# Fitting a two-helix minibinder to a grass phosphotransfer protein

How do you cover a surface where greasy side chains lie among charges and hydrogen-bonding groups? Burying hydrocarbon is generally favorable, but a polar group stripped of water needs a new partner. That is the problem posed by this mostly helical site on a histidine-containing phosphotransfer protein from the grass family, Poaceae.

Our target: MPKCIIYIRYLSEDNWILHNGYLDEQFNQLEELQDDSSPNFVEEVVALFFKDSSRLLTNIEQALEKYPQDFYRLDSLVHQFKGSGSSIGALRMKNECSMFKAHCNDRNLEGCRRSLQKMKREHATLKQKLETYFHLLRQVGPPERAVNSWK

Our starting binder, 63 residues long: PPPTPEERRLMREAARLRERARAQYREFADLPGRGDMIEAADFVLRQILETLAELRAVLALLQ

Predicted complex (target, then binder):
Amino acid sequence: MPKCIIYIRYLSEDNWILHNGYLDEQFNQLEELQDDSSPNFVEEVVALFFKDSSRLLTNIEQALEKYPQDFYRLDSLVHQFKGSGSSIGALRMKNECSMFKAHCNDRNLEGCRRSLQKMKREHATLKQKLETYFHLLRQVGPPERAVNSWK
Amino acid sequence: PPPTPEERRLMREAARLRERARAQYREFADLPGRGDMIEAADFVLRQILETLAELRAVLALLQ
């Protein structure tokens, strides 16, 4: 199978990340806000998201270790983490955050621990997929920029 | 052809809104990861979504 066909389908037309539930329509709407005058807008926003979400995951993990029955604190930290994911449309990650918050409401510590592991897995998977996506986008590059640089 | 005066105005507004969105995402990322930040986080998240909606509306006028 030609590498270009697989590459094109990954980047744009298939929306396969949306179809597999990693991202929702918020991400597509975010991509629509980027144009030639701001060619890195989406990647910059996603980078800020991963910086913030990685720090929040660490804080949630530490809070669960140090204060395992402080469900108010745990719920609040996960609320902030869920909000971060909502800003870029991180659908699978948001769904696991909702499960964690439900366990907080039930005061179910073991459920919180299981949900945290799922949250970490979805966060890491999304990071890998978006890093691959942006890497592929950089290899293709806008044709107009490439042509203009040779002038 | 060169952009009309109205198109230039909308392009400047889009650039301003993109810079505002970047600043708001940085503000969200800089919020302390403490259990007492729910209202601040919700406020900044709402501001982000409003800025993106404004930007979307401006870009729709440039189509």

Every structure here is modelled, and every effect on binding is predicted from those models rather than measured.

The binder presents two helices and the loop between them. Each variant is made from the best design so far, which we call the baseline, and compared with it.

## L59W

We begin on binder helix 2 with L59W, which scores below the baseline. Leu59 rests against the target's Leu33, whereas the tryptophan variant cannot be placed reliably. The large ring may be too bulky here. We keep leucine.

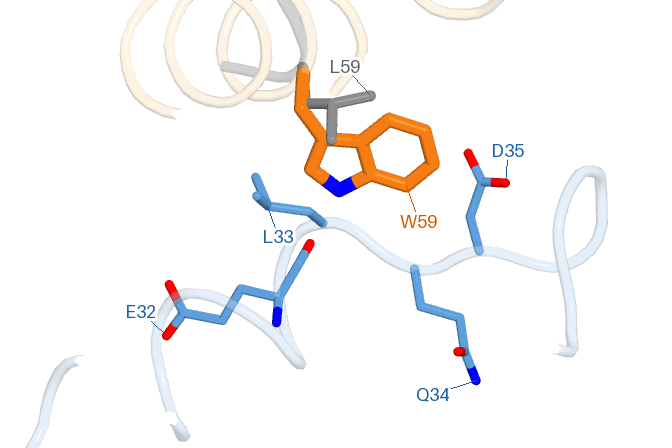
L59W overlaid on the baseline pose near target Leu33, with the old side chain gray, the new one orange and target residues blue. Throughout, dashed lines are the polar contacts of just the one model drawn; only those that persist from model to model count as bonds in the text.

## D42F and L52V

Together, D42F and L52V score below the baseline. On helix 2, Asp42 hydrogen-bonds to the target's His79, and Leu52 touches its Leu30 and Leu33. Phenylalanine cannot make that bond and valine has less reach, but without a dependable model of the complex, either could be responsible. Neither stays.

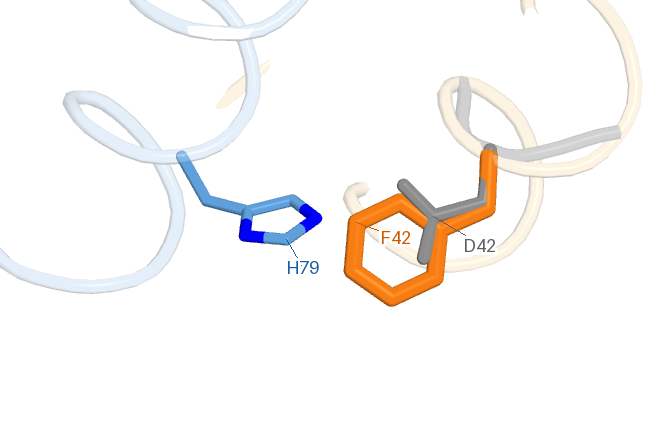
D42F overlaid on the baseline pose beside target His79.

## D42T

D42T scores about level with the baseline. The binder sits differently, with Thr42 touching the target's Leu48 instead of bonding to His79. That bond may therefore be dispensable, though the changed pose clouds the comparison. We retain aspartate.

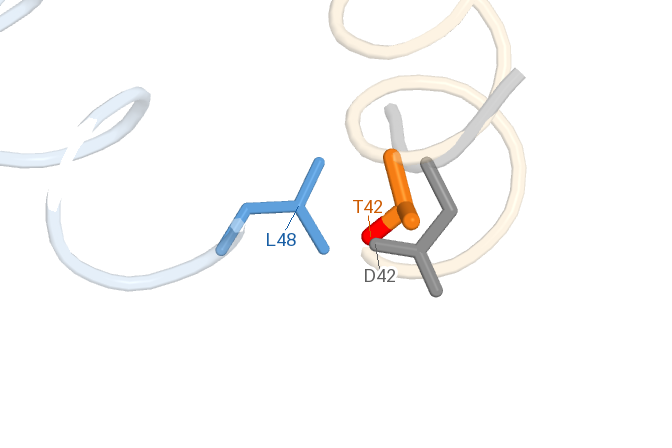
D42T near target Leu48, with the old binder overlaid on the new pose.

## R18V and L52R

With R18V and L52R, the design falls far below the baseline. Arg18, on helix 1, forms a salt bridge with the target's Asp35, bonds to its Leu33 backbone and touches Ser38 and Phe41. The variant has no trustworthy placement. Losing those polar links could hurt, as could putting a charge beside the target's leucines. Both swaps are dropped.

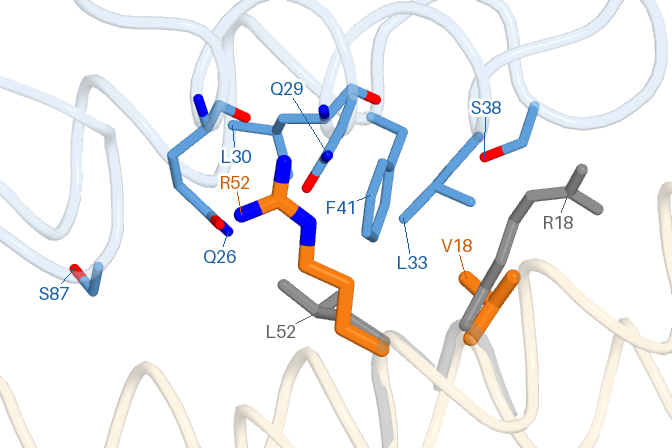
R18V and L52R overlaid on the baseline pose near target Leu30, Leu33, Ser38 and Phe41.

## Y25T and L55V

Next come Y25T and L55V, scoring far below the baseline. The binder's Tyr25 lies against target Val45, Leu48 and Ser87 and bonds to the Ser87 backbone, while its Leu55 meets target Leu33. The new arrangement is uncertain, but both replacements are shorter and less suited to a helix, which may explain the loss. The baseline stands.

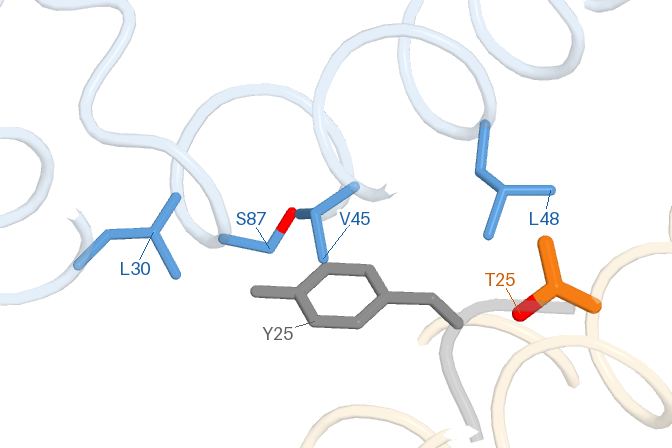
Y25T overlaid on the baseline pose among target Leu30, Val45, Leu48 and Ser87.

## A21L and Y25F

Pairing A21L with Y25F scores far below the baseline. Binder Ala21 touches target Phe41, and leucine adds bulk there. Phenylalanine keeps the ring of Tyr25 but lacks the hydroxyl that bonds to target Ser87. That hydroxyl may matter, although paired swaps and an unresolved pose cannot establish it. We keep neither.

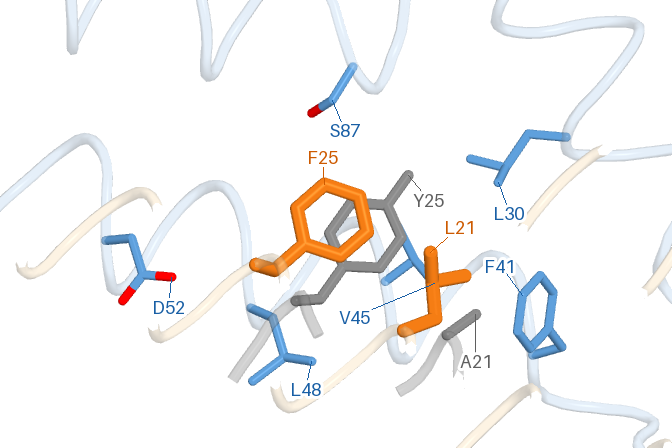
A21L and Y25F with target Phe41, Val45, Leu48 and Ser87.

## L52Q

L52Q scores far above the baseline. Where leucine leans on the target's Leu30 and Leu33, glutamine hydrogen-bonds to its Gln26 and the backbone of Gln29. A neutral amide plausibly suits this polar border of a greasy patch, offering bonds that valine cannot without the charge of arginine.

The pose also shifts. Binder Arg18 trades its bonds to target Asp35 and Leu33 for bonds to Glu32, and binder Ala21 now touches Leu33. This variant becomes our baseline.

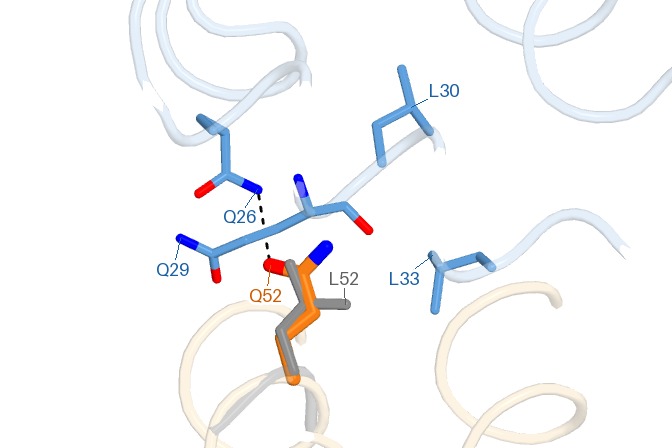
L52Q near target Gln26, Gln29, Leu30 and Leu33, with the old binder overlaid on the new pose.

## R18E

Reversing a charge with R18E lands far below the baseline. Arg18 currently touches the target's Leu33 and holds its Glu32 through a salt bridge and a backbone hydrogen bond. Glutamate yields no reliable pose, perhaps because target Glu32 and Asp35 repel it. Arginine stays.

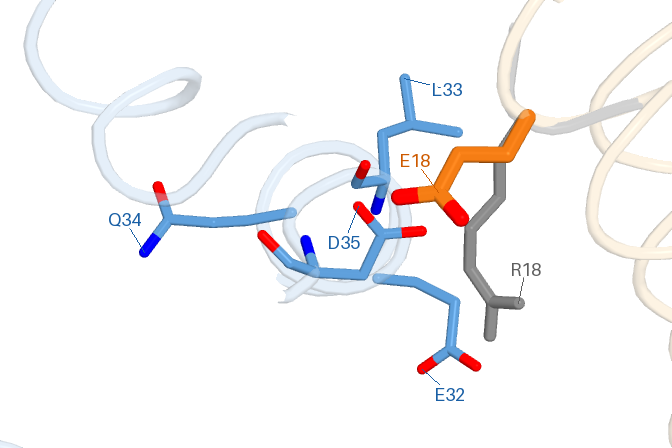
R18E overlaid on the baseline pose beside target Glu32, Leu33, Gln34 and Asp35.

## A21I and F28Y

The combination of A21I and F28Y scores above the baseline. Binder position 21 moves from the target's Leu33 to its Phe41. Tyr28 keeps the ring contact with target Gly83 and Ser84 and adds hydrogen bonds to the backbones of Gln80 and Ser84. As the pose shifts, binder Arg18 returns to target Asp35 and the Leu33 backbone.

The gain could come from fuller packing, the new hydroxyl or both. We carry both swaps forward alongside Gln52.

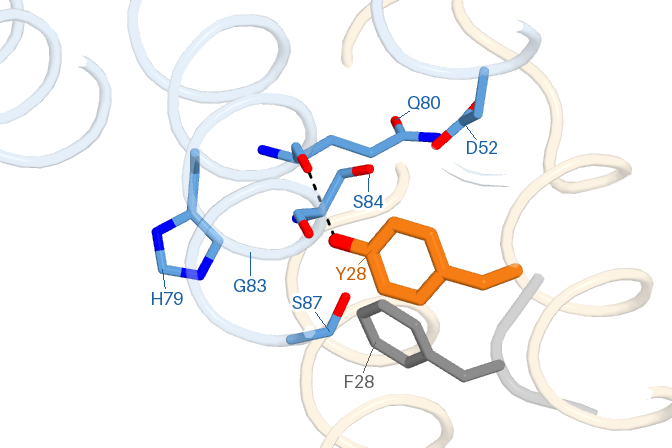
F28Y with target Gln80, Gly83, Ser84 and their neighbors.

## A29F

A29F scores below the new baseline. At the end of helix 1, Ala29 touches target Asp52 and bonds through its backbone to Arg55. Phenylalanine reaches target Phe49, Asp52 and Ser84, but the Arg55 bond disappears, as do the binder loop's bonds from Pro32 to target Gln80 and from Gly33 to target Asn59. The ring seems to gain contact at the loop's expense, so we keep alanine.

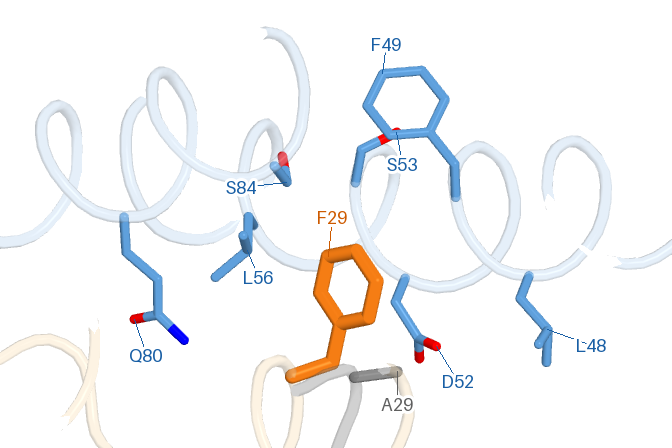
A29F among target Phe49, Asp52, Gln80 and Ser84.

## A29F and R56Q

When A29F comes with R56Q, the variant again scores below the baseline. Phe29 meets target Leu48, Phe49 and Asp52, still without the Arg55 bond. Binder position 56 exchanges contact with target Leu33 for a hydrogen bond to Glu32, and the shifted pose costs Arg18 its bridge to target Asp35. The new contacts apparently do not compensate, and neither swap stays.

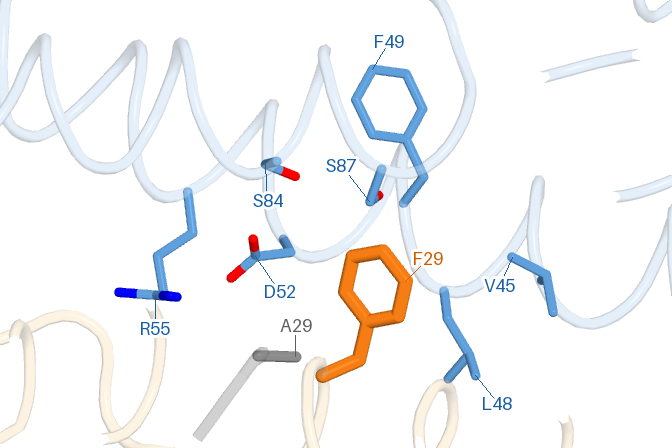
A29F with target Leu48, Phe49, Asp52 and Arg55.

## I21W and R26W

I21W and R26W put the design far below the baseline. Trp21 extends beyond target Phe41 to Val45 and Leu48, while Trp26 touches Leu48 as arginine does. However, binder Arg22 loses target Ser38 and Phe41, and binder Tyr25 loses Val45. Despite new backbone bonds elsewhere, the large rings may be displacing useful neighbors. We discard both.

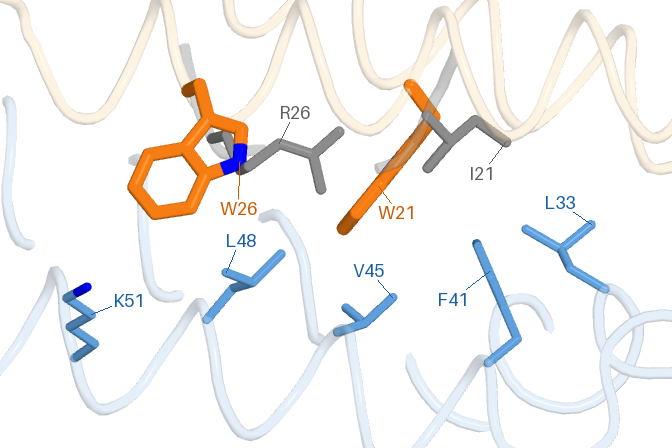
I21W and R26W near target Phe41, Val45 and Leu48.

## R34E and I38V

R34E with I38V scores about the same as the baseline. Binder loop position 34 only grazes target Leu77 with either charge, and Val38 preserves isoleucine's contacts with target Ser76 and His79. Little changes at the interface, which fits the outcome. The baseline remains.

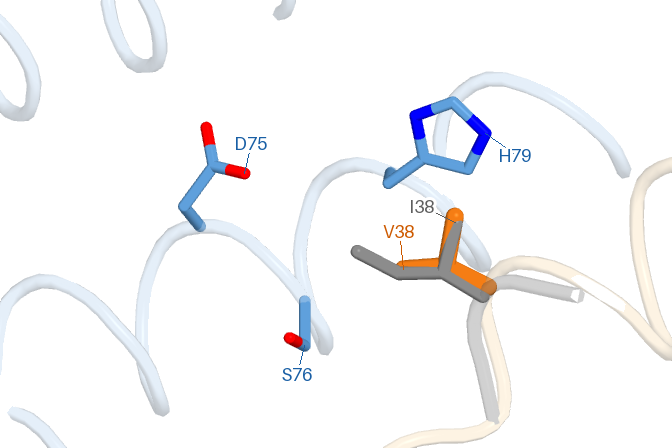
I38V beside target Asp75, Ser76 and His79.

## P32L and R46A

The variant carrying P32L and R46A scores far below the baseline. Binder Pro32 bonds through its backbone to target Gln80; leucine instead touches Asp52 and Leu56 and makes a backbone bond to Asn59. Binder position 46 has no consistent target contact before or after. Suspicion falls on the loop swap, though this pair cannot isolate it. Neither is kept.

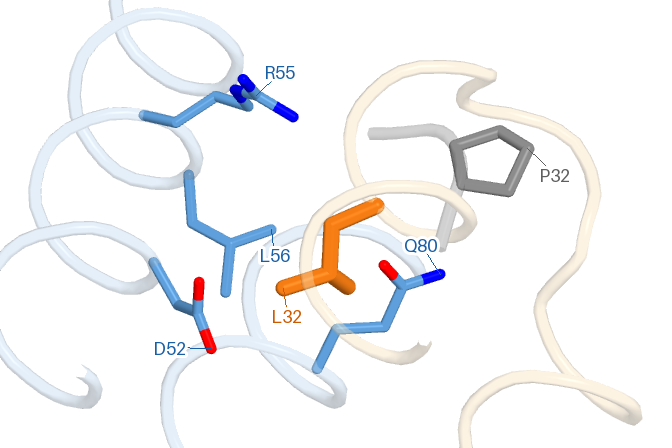
P32L with target Asp52, Arg55, Leu56 and Gln80.

## P32L

On its own, P32L also scores far below the baseline, so this swap suffices for a large loss. Leucine again gives up target Gln80 for Asp52 and Leu56. In both variants, binder Tyr25 loses its packing and backbone bond at target Ser87, bonding to the side chain instead, and binder Arg26 leaves target Leu48. Proline's rigidity may hold the loop so that helix 1 sits well. We keep it.

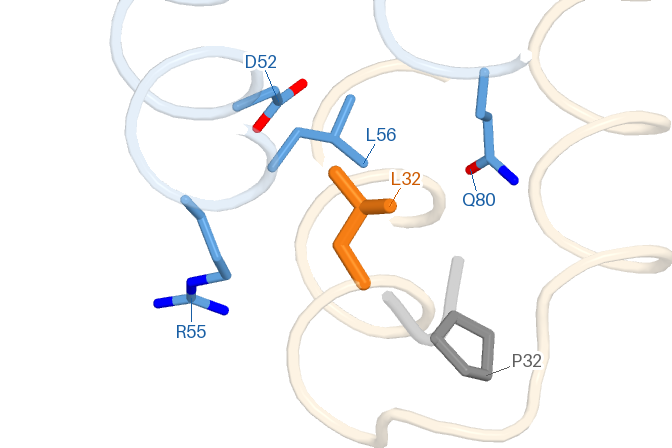
P32L as a single swap, near target Asp52, Arg55, Leu56 and Gln80.

## G35A

Adding a methyl group with G35A scores below the baseline. Either residue merely brushes the target around Tyr72 and Ser76, so direct contacts do not explain this. Nearby bonds rearrange, with binder Leu31 moving from target Arg55 to Gln80 and binder Pro32 losing Gln80. Glycine may permit a loop shape that alanine resists, and it stays.

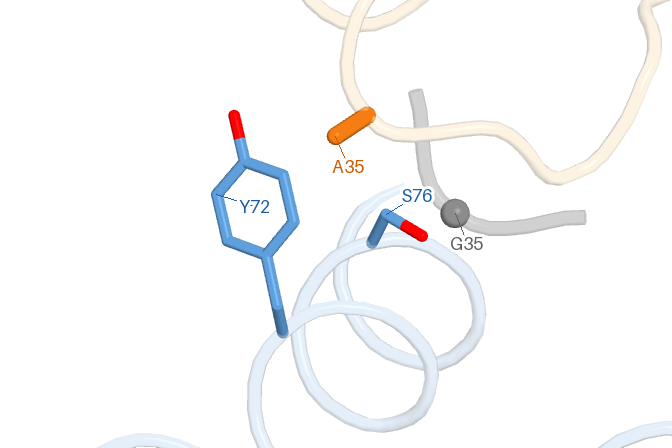
G35A near target Tyr72 and Ser76, with the old binder overlaid on the new pose.

## Y28F and R56M

Y28F plus R56M scores far below the baseline. Phe28 still covers target Gly83 and Ser84 but loses the bonds to the Gln80 and Ser84 backbones. Met56 retains contact with target Leu33 and adds Glu32. The missing hydroxyl is a plausible cause, consistent with the earlier gain involving F28Y, but neither comparison isolates it. We keep neither swap.

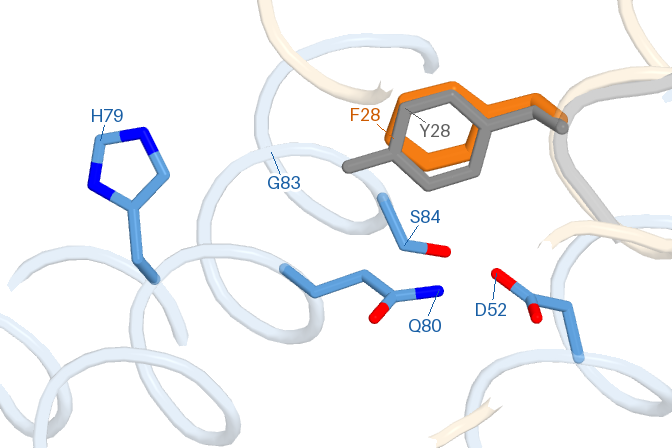
Y28F with target Gln80, Gly83, Ser84 and their neighbors.

## What this target wants from a binder

The best design overall carries A21I, F28Y and L52Q. It scores far above the start, and its interface is predicted with confidence.

Its sequence: PPPTPEERRLMREAARLRERIRAQYREYADLPGRGDMIEAADFVLRQILETQAELRAVLALLQ

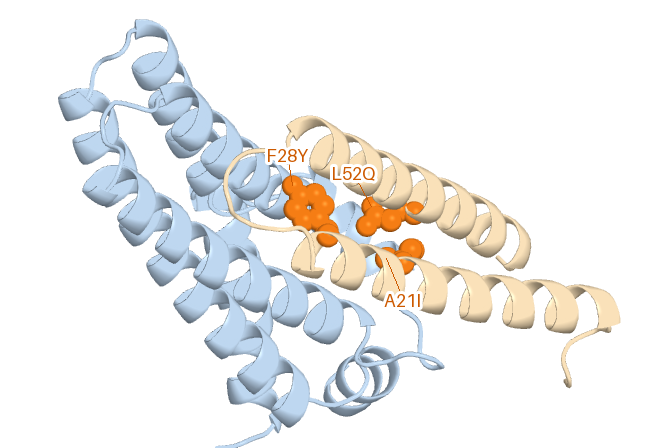
The final complex, with the target pale blue, the binder pale orange and the side chains changed by A21I, F28Y and L52Q as orange spheres.

The predictions favor moderate hydrophobic packing with well-placed polar partners. On helix 1, that means arginines at 18 and 22 facing the target's Asp35 and Glu44, and isoleucine at 21 against its Phe41. Tyrosines at 25 and 28 combine ring contact with bonds to the target backbone, although the evidence for 21, 25 and 28 comes from paired swaps, and 22 is never varied.

On helix 2, the clearest preference is for neutral, polar glutamine at 52 near target Gln26, while binder Leu55 and Leu59 cover target Leu33. Around the binder's turn, the models favor small Ala29, rigid Pro32 and flexible Gly35. Positions 34, 38 and 42 appear to tolerate the swaps tried.

For predicted binding, avoid a negative charge at 18, losing the tyrosine hydroxyls, or replacing the loop's Pro32 or Gly35. Be wary, too, of extra aromatic bulk: on this surface, a side chain can touch more of the target while its neighbors lose their hold.